User: The target is the head-tail adaptor protein from an unclassified Sphingomonas: MQAGKYNRRIAIYRPVPVSDGVGGQTEDWRLIGHRRVRGRPVGGSQSDVSGMLADQQSWRIEMRKMDIRTGYRVVLDGARYRVRSAVDPDGGRRDLVVLIDMELPE

The starting antibody Fv is: VH: QVQLQESGPGLVAPSQSLSITCTVSGFSLTDATVNWVRQPPGKGLEWLGMIVYSGIGLYNSALKSRLSISKDNSKSQVFLKMNSLHTDDTARYYCARNGFPGIAYWGQGTTLTVSS VL: DIVLTQSPASLSASVGETVTITCRASGNIHGLVAWYQQKQGKSPQLLVYSASSLADGVPSRFSGSGSGTQYSLKINSLQPEDFGSYYCQHMFSYPYTFGGGTKLEIK

Predicted starting complex, target first:
């Protein structure tokens, strides 16, 4: 609940399913807004498991409450992220704590 | 105030390697993304790649085999290394930081000439 | 890789005119487009991000628009300081390619 410095801007996209005309669907994206946020990197460890290394790069961000949910896309510092969770930390209905995980290329 | 400053060798012979250093101030590399972009004389901009806060490098696929980006957080430095230089690699090389969903902060760039 | 095609490649216009520069993507980039201005001998400067949002300090005579694969930068009432080159860039998928550029000359 700290008033003060924002230090990051993010762009937020909502997934929009689009019919492919044959009973399936594809995914499109709709920009729903930009926000000034506070954030810090969290997690970001590489697991040493046989044959399937995963390297999660994650952020914890604090922002004013808005329609942001699991599966939304966030662009932060030039990299793409997917929203893992968005929770109201104290039930005050003003703020959200949002966890986002980087989308890495193959 | 965010600042980035590139420094490099200026002139390098073909087939040799390039190393350019980007020294940053006004922000921490532990929570920022730095891009490398080049511009051949009289031509457009080419995105080379970027290094994210965690140190993962993401590269232009056309150059990936001979390009490496790394950093030293404690020295506030980002490094661009490129092997097997050709005369076509002659360009102005920029390091640049994201600030919006775009690249908002640019260094002045440093010129590399690849010539015998 | 997504290819961005800018048009026109060069353009001459007078002070006070309105010009439009286009950027066409080879695939849907979902509004993840930035526009940059580069004056002769200088570094690029961000003008527009996310297709239509102005970066801080950019005059309101600049505007961006578009969706899908078609995007535009419009400059109303050209000023002498607007000459230079303009580039679009997408940030939808790696690599984050630039368009070929548009050189704007003011007469």

Where does it sit?

Reply: Structures and binding effects here are all computed predictions, with no measurements behind them. Numbering is sequential along each chain; H: marks heavy-chain residues, L: light-chain residues, and unprefixed residues are the target's.

The site is mostly strands, with some loops. The heavy chain reaches Arg8, Arg9, Asp77, Pro105 and a patch around Pro41, Gln57, Trp59 and Met102. The light chain meets Arg9, Tyr13, Asp28, Trp29, His34 and Gly78 to Arg80.

User: The first trial is H:Y53F. H:Tyr53 rests against Pro41, Gln57 and Trp59 and hydrogen-bonds to the Ser58 backbone. Would this mature affinity?

Reply: Yes, predicted affinity improves, making this the best design so far. Phenylalanine gives up the hydrogen bond, keeps the other contacts and adds Met102. This largely nonpolar patch apparently values the ring more than the hydroxyl.

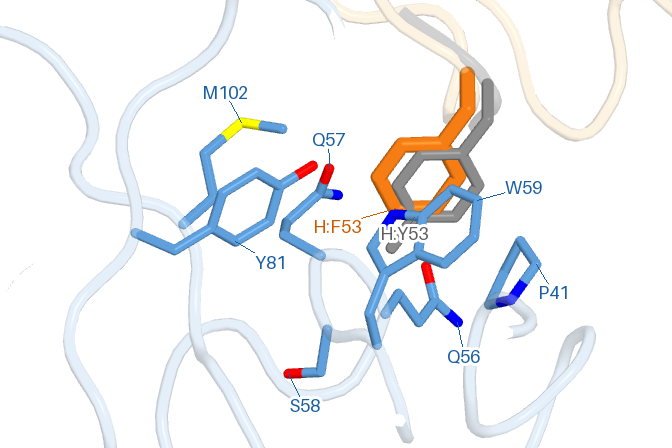
H:Y53F near Pro41, Gln57, Trp59 and Met102, with the old side chain gray, the new one orange and target residues blue. Throughout, dashed lines are the polar contacts of just the one model drawn; the text goes by what most predictions agree on, which may be fewer bonds.

User: Take H:R97I+H:N98L+L:S93H+L:Y94V. H:Arg97 lies near Arg8 and salt-bridges Asp77, H:Asn98 touches Asp77 and Gly78, L:Ser93 grazes Arg80, and L:Tyr94 meets Pro105. Would the variant lose grip?

Reply: Yes, its predicted grip loosens greatly, and no reliable pose emerges. Replacing two polar neighbours of Asp77 with hydrocarbon may leave that charge poorly partnered, though no mutation is isolated.

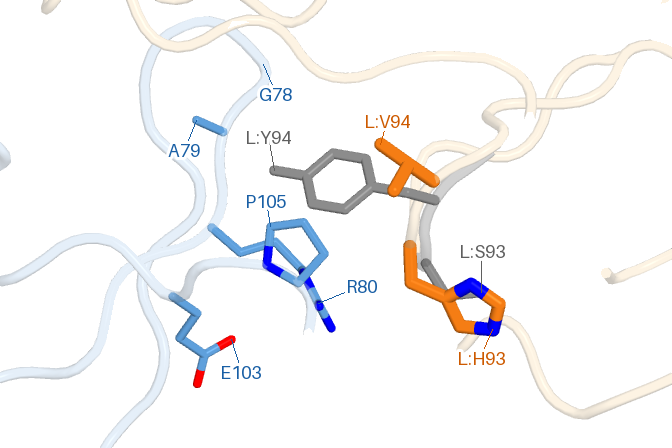
L:Y94V+L:S93H overlaid on the earlier pose, near Arg80 and Pro105.

User: In H:I56T+H:F100L+L:Y49D+L:S53D, H:Ile56 starts against Gln57 and Leu104, H:Phe100 and L:Tyr49 against Arg9, and L:Ser53 just reaches His34. L:Tyr49 also hydrogen-bonds to Arg9. Would this outcompete the best design so far?

Reply: No, it is predicted to lose. H:Leu100 adds Ile10 and His34, but H:Thr56 only brushes its partners, L:Asp53 gains nothing and L:Asp49 holds no lasting contact. Aspartate may be too short to replace tyrosine against Arg9, despite its attractive charge.

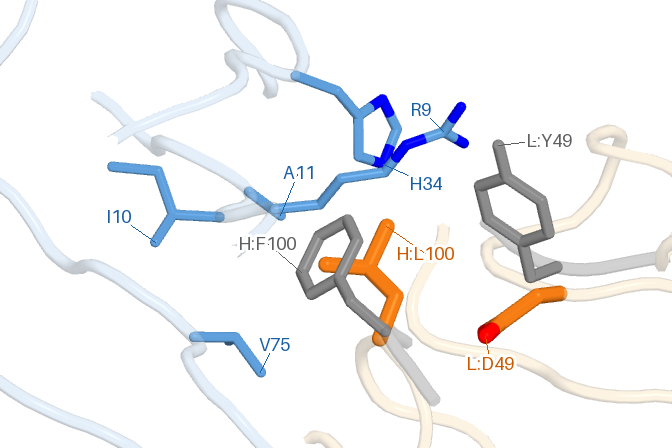
H:F100L+L:Y49D near Arg9, Ile10 and His34.

User: Next is H:A32S+H:L58F+H:F100V. H:Ala32 skims Asp77, H:Leu58 lies on Pro105, and H:Phe100 on Arg9. Will the target be bound less tightly?

Reply: No, more tightly in the model, so this becomes the best design so far. H:Ser32 and H:Val100 keep their predecessors' contacts, while H:Phe58 spans Met102 and Pro105. L:Tyr94 moves from Pro105 to Arg80, and L:His30 gains Tyr13. Broader nonpolar coverage plausibly helps, but the three mutations share the credit.

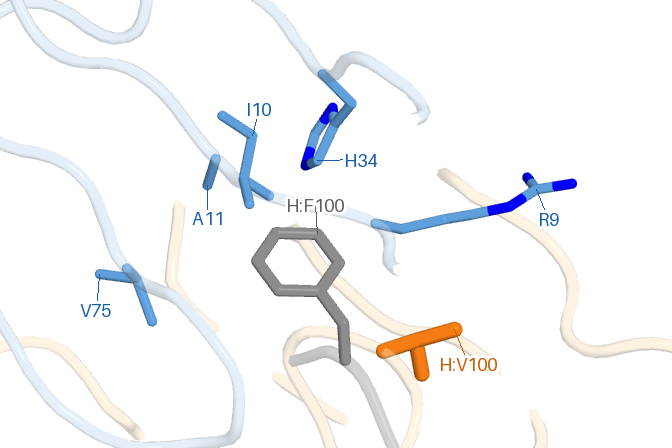
H:F100V near Arg9, Ala11 and His34.

User: Consider H:G99H+L:L32I+L:S53T+L:Y94W. H:Gly99 grazes Arg9 and Asp77, L:Leu32 touches Tyr13, L:Ser53 skims His34, and L:Tyr94 leans on Arg80, hydrogen-bonding its backbone. Does affinity go up or down?

Reply: Neither, the predictions suggest. L:Ile32 adds Trp29 and Val75, and L:Thr53 settles against His34. However, L:Trp94 loses steady contact, and H:His99 only brushes Asn7 and Arg9. Gains and losses may cancel.

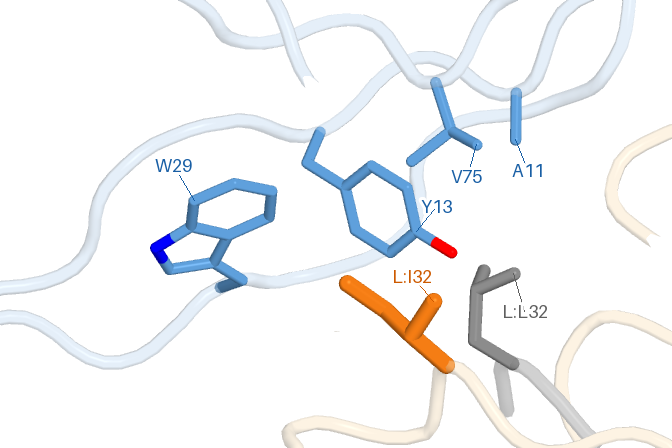
L:L32I near Tyr13, Trp29 and Val75.

User: L:Tyr96 sits against Gly78 and hydrogen-bonds to its backbone. Would L:Y96R count as affinity-maturing?

Reply: No, predicted affinity stays flat. Arginine preserves the hydrogen bond but loses the snug fit against Gly78, suggesting that the ring is dispensable here.

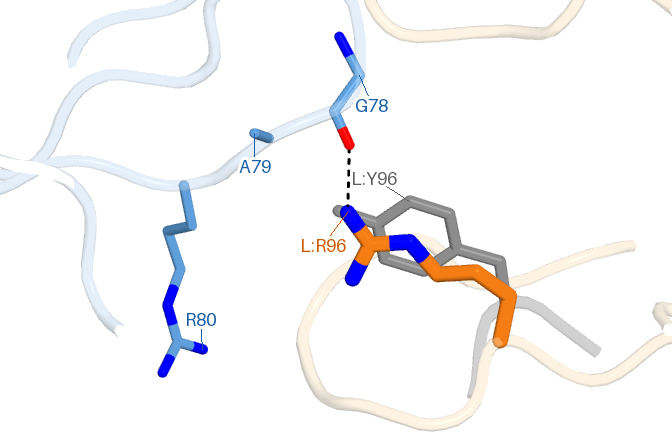
L:Y96R near Gly78, Ala79 and Arg80.

User: Now H:D31R+H:F53G+H:G57L+L:S93L. H:Asp31 salt-bridges Arg8 and touches Pro41 and Trp59. H:Phe53 covers its patch, while H:Gly57 and L:Ser93 graze Pro105 and Arg80, respectively. Would the grip weaken?

Reply: Yes, drastically in the prediction, which finds no trustworthy pose. Arginine would face Arg8 with a like charge, and glycine removes the ring beside Trp59. Either could be responsible.

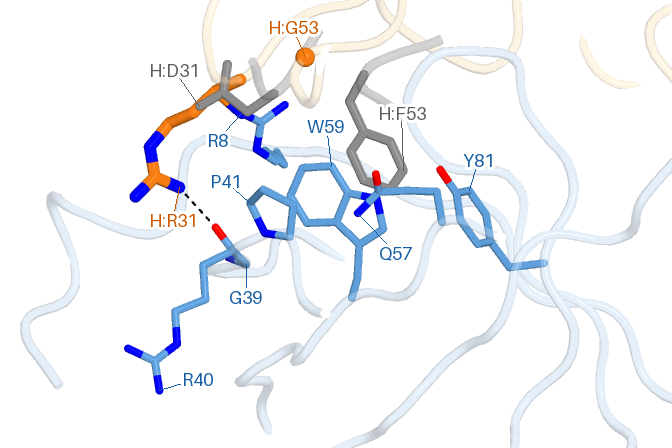
H:D31R+H:F53G near Arg8, Pro41 and Trp59.

User: What about L:N28R+L:L32P+L:S50L+L:Y94N? L:Asn28 just reaches Asp28, L:Leu32 touches Tyr13, L:Ser50 hydrogen-bonds to His34, and L:Tyr94 holds Arg80. Would it outcompete the best design so far?

Reply: Plausibly not; they are predicted to be evenly matched. L:Arg28 salt-bridges Asp28, and L:Leu50 trades the hydrogen bond for packing against Ala11 and His34. L:Pro32 hardly reaches Tyr13, and L:Asn94 disengages. The new contacts may simply offset the lost ones.

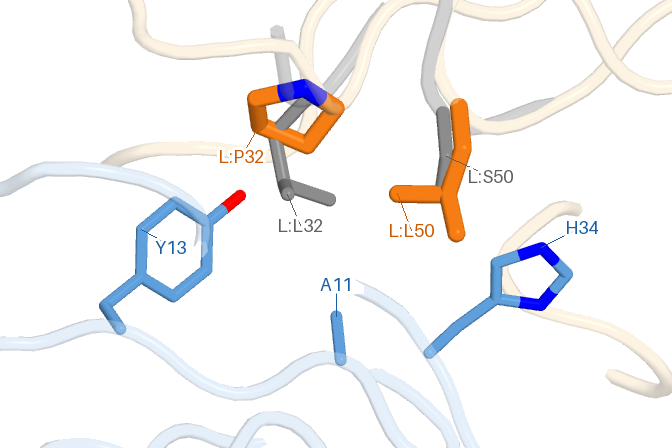
L:S50L+L:L32P near Ala11, Tyr13 and His34.

User: H:Thr33 nestles against Asp77, hydrogen-bonding to both its backbone and side chain. Will the target be held less tightly after H:T33V?

Reply: Yes, less tightly by prediction. Valine keeps the packing and the bond from its own backbone but loses the other two, although H:Gly99 gains one to Asp77. Since valine is nearly threonine's shape, the missing hydroxyl is the likely cause.

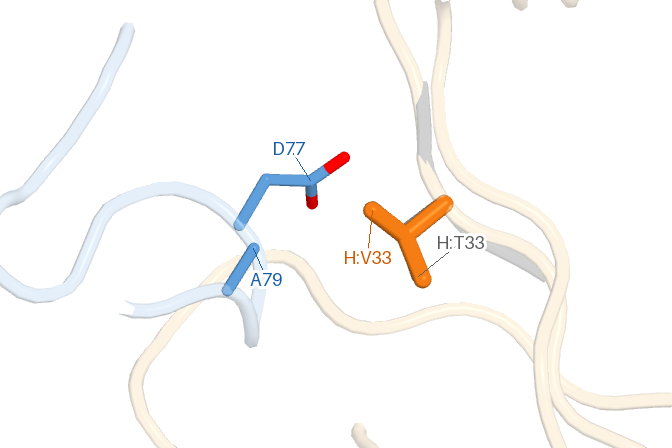
H:T33V near Asp77 and Ala79.

User: L:Ala55 has no lasting contact with the target. Does L:A55E push affinity up or down?

Reply: Neither direction, as modelled. Glutamate also stays unengaged, so its charge presumably has little to contribute.

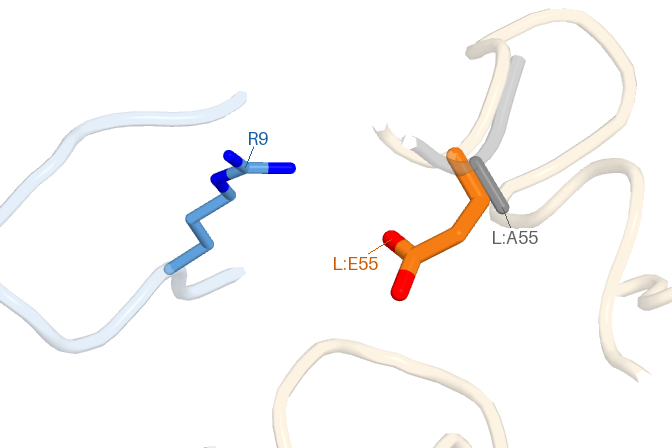
L:A55E shown with Arg9.

User: Take H:S54H+H:N98Y+L:H30N. H:Ser54 hydrogen-bonds to Gln57, H:Asn98 touches Asp77, and L:His30 both packs and hydrogen-bonds with Tyr13, Asp28 and Trp29. Would this mature affinity?

Reply: No, predicted affinity erodes sharply. H:His54 touches Gln57 and Met102 without the hydrogen bond, H:Tyr98 meets Asp77 and Gly78, and L:Asn30 only skims its three partners. Losing polar anchors on both chains could explain the drop, though the mutations cannot be separated.

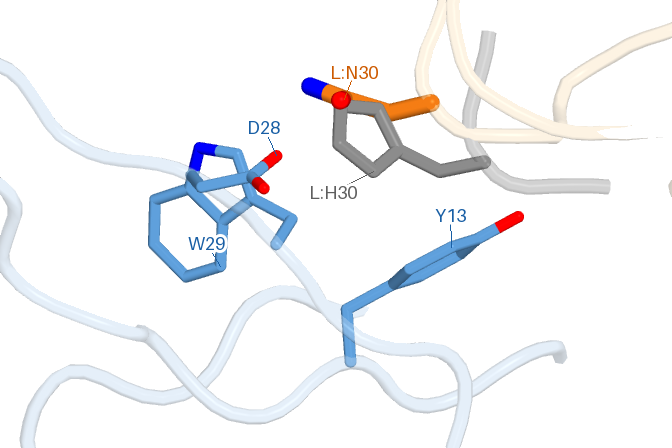
L:H30N near Tyr13, Asp28 and Trp29.

User: In H:D31I+H:F53G+H:I56T+L:H30Y, H:Asp31 starts paired with Arg8, H:Phe53 on its patch, H:Ile56 against Gln57 and Pro105, and L:His30 against Tyr13, Asp28 and Trp29. Would it lose grip?

Reply: Yes, the computed grip is far looser. H:Ile31 adds Tyr6 but forfeits the salt bridge, H:Gly53 loses contact, and H:Thr56 shifts to Met102. L:Tyr30 retains most of histidine's interactions, so suspicion falls mainly on the heavy chain.

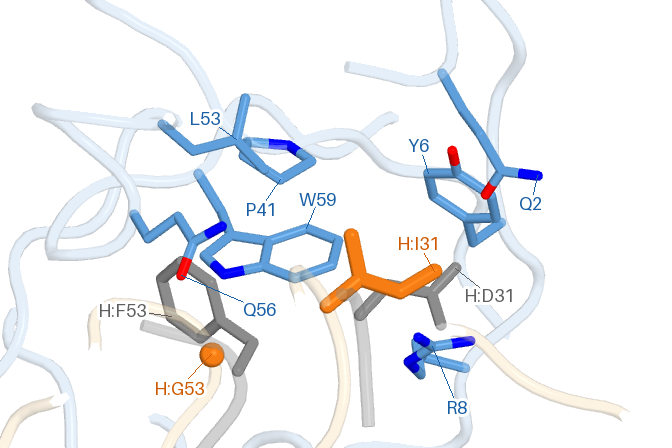
H:D31I+H:F53G near Tyr6, Arg8, Pro41 and Trp59.

User: H:Phe53 contacts Pro41, Gln57, Trp59 and Met102. Would H:F53M alone outcompete the best design so far?

Reply: No, it is predicted to lose by a wide margin, with no dependable pose. Methionine is nonpolar but flexible. Given that tyrosine and phenylalanine both fit, while both glycine variants fare badly, this patch seems to need a flat aromatic ring.

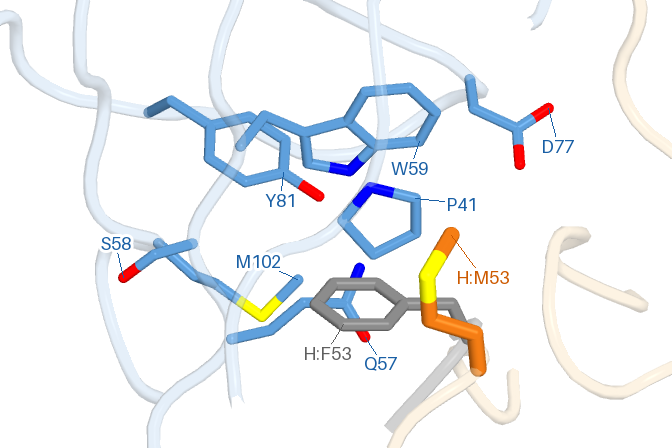
H:F53M near Pro41, Gln57, Trp59 and Met102.

User: Next is L:L32I+L:Y94V+L:Y96N. L:Leu32 touches Tyr13, while L:Tyr94 and L:Tyr96 hydrogen-bond to the backbones of Arg80 and Gly78. Will binding be less tight?

Reply: No, about equally tight in the model. L:Ile32 again adds Trp29 and Val75, L:Val94 moves to Pro105, and L:Asn96 only grazes Gly78. Both hydrogen bonds disappear, so they seem modest contributors, or are compensated.

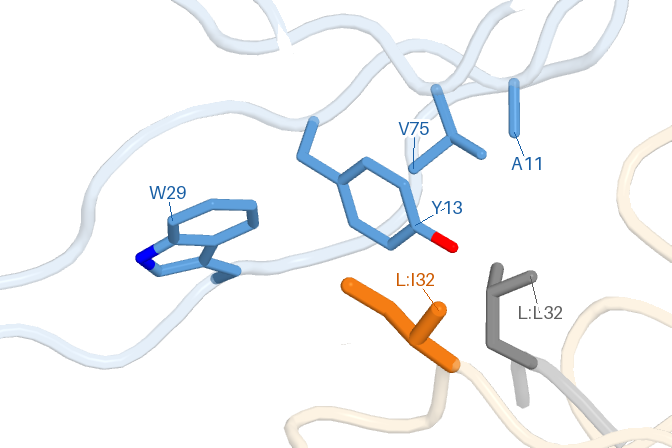
L:L32I with Ala11, Tyr13, Trp29 and Val75.

User: Consider H:T33N+H:I56L+L:L32I+L:F92Y. H:Thr33 bonds with Asp77, H:Ile56 touches Gln57 and Pro105, and L:Leu32 meets Tyr13. L:Phe92 rests on Trp29, its backbone bonded to Arg80. Up or down?

Reply: Up, by prediction, and this becomes the best design so far. H:Asn33 keeps two hydrogen bonds with Asp77, including the one to the target backbone that valine lacks. H:Leu56 retains Gln57, L:Ile32 adds Val75, and L:Tyr92 swaps Trp29 for packing against Arg80. Elsewhere, H:Gly99 bonds to Asp77, H:Phe58 gains Leu104 and H:Pro101 gains Ala11. The benefit may be spread out, since L:L32I also appears in two neutral trials.

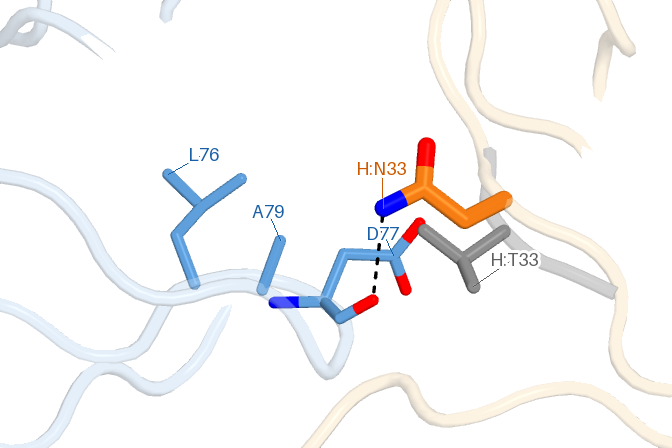
H:T33N near Leu76, Asp77 and Ala79.

User: Now H:N33H+H:N98T+L:Y96T. H:Asn33 hydrogen-bonds with Asp77, H:Asn98 touches Asp77 and Gly78, and L:Tyr96 bonds to the Gly78 backbone. Would this be affinity-maturing?

Reply: No, predicted affinity falls steeply. H:Thr98 gains hydrogen bonds to Asp77, but H:His33 loses the one to that residue's backbone, H:Gly99 loses its bond, and L:Thr96 disengages. The loss at H:33 echoes valine and may matter, though it is not isolated here.

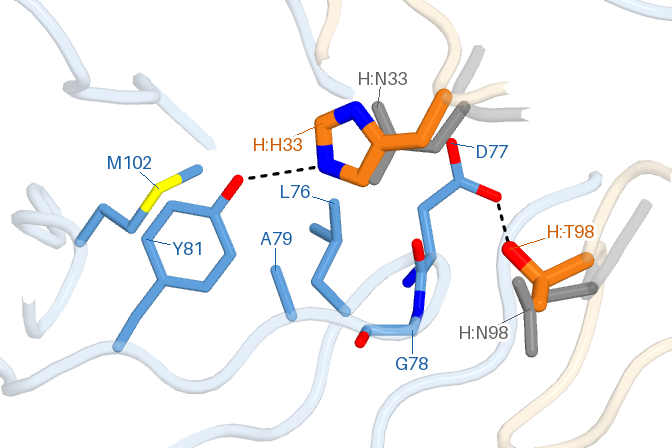
H:N33H+H:N98T near Asp77, Gly78 and Ala79.

User: Which design comes out best overall?

Reply: The one carrying H:A32S+H:T33N+H:Y53F+H:I56L+H:L58F+H:F100V+L:L32I+L:F92Y. It is predicted to bind far better than the start, with a confidently modelled interface.

Its sequence is: VH: QVQLQESGPGLVAPSQSLSITCTVSGFSLTDSNVNWVRQPPGKGLEWLGMIVFSGLGFYNSALKSRLSISKDNSKSQVFLKMNSLHTDDTARYYCARNGVPGIAYWGQGTTLTVSS VL: DIVLTQSPASLSASVGETVTITCRASGNIHGIVAWYQQKQGKSPQLLVYSASSLADGVPSRFSGSGSGTQYSLKINSLQPEDFGSYYCQHMYSYPYTFGGGTKLEIK

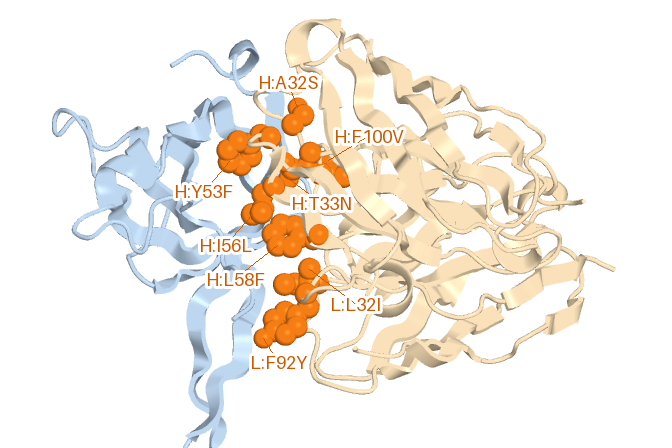
The whole final complex, with the target pale blue, the binder pale orange and side chains that differ from the start as orange spheres.

User: What does this target want from a binder?

Reply: Most clearly, the predictions favor an aromatic ring at H:53 against Pro41, Gln57 and Trp59, preferably phenylalanine. They also favor a small polar side chain at H:33, threonine or asparagine, that hydrogen-bonds to the Asp77 backbone.

On evidence from combined mutations only, they favor keeping acidic H:Asp31 opposite Arg8, H:Asn98 beside Asp77, H:Ser54 bonded to Gln57, L:Tyr49 on Arg9, and L:His30 against Asp28 and Trp29. Nonpolar packing appears useful from H:Phe58 over Met102, Leu104 and Pro105, and from L:Ile32 over Tyr13 and Val75. L:55, L:94 and L:96 accept some substitutions with little predicted change.

They argue against losing the H:53 ring, removing polar partners from Asp77, facing Arg8 with another positive charge, or adding charge where it has no partner within reach.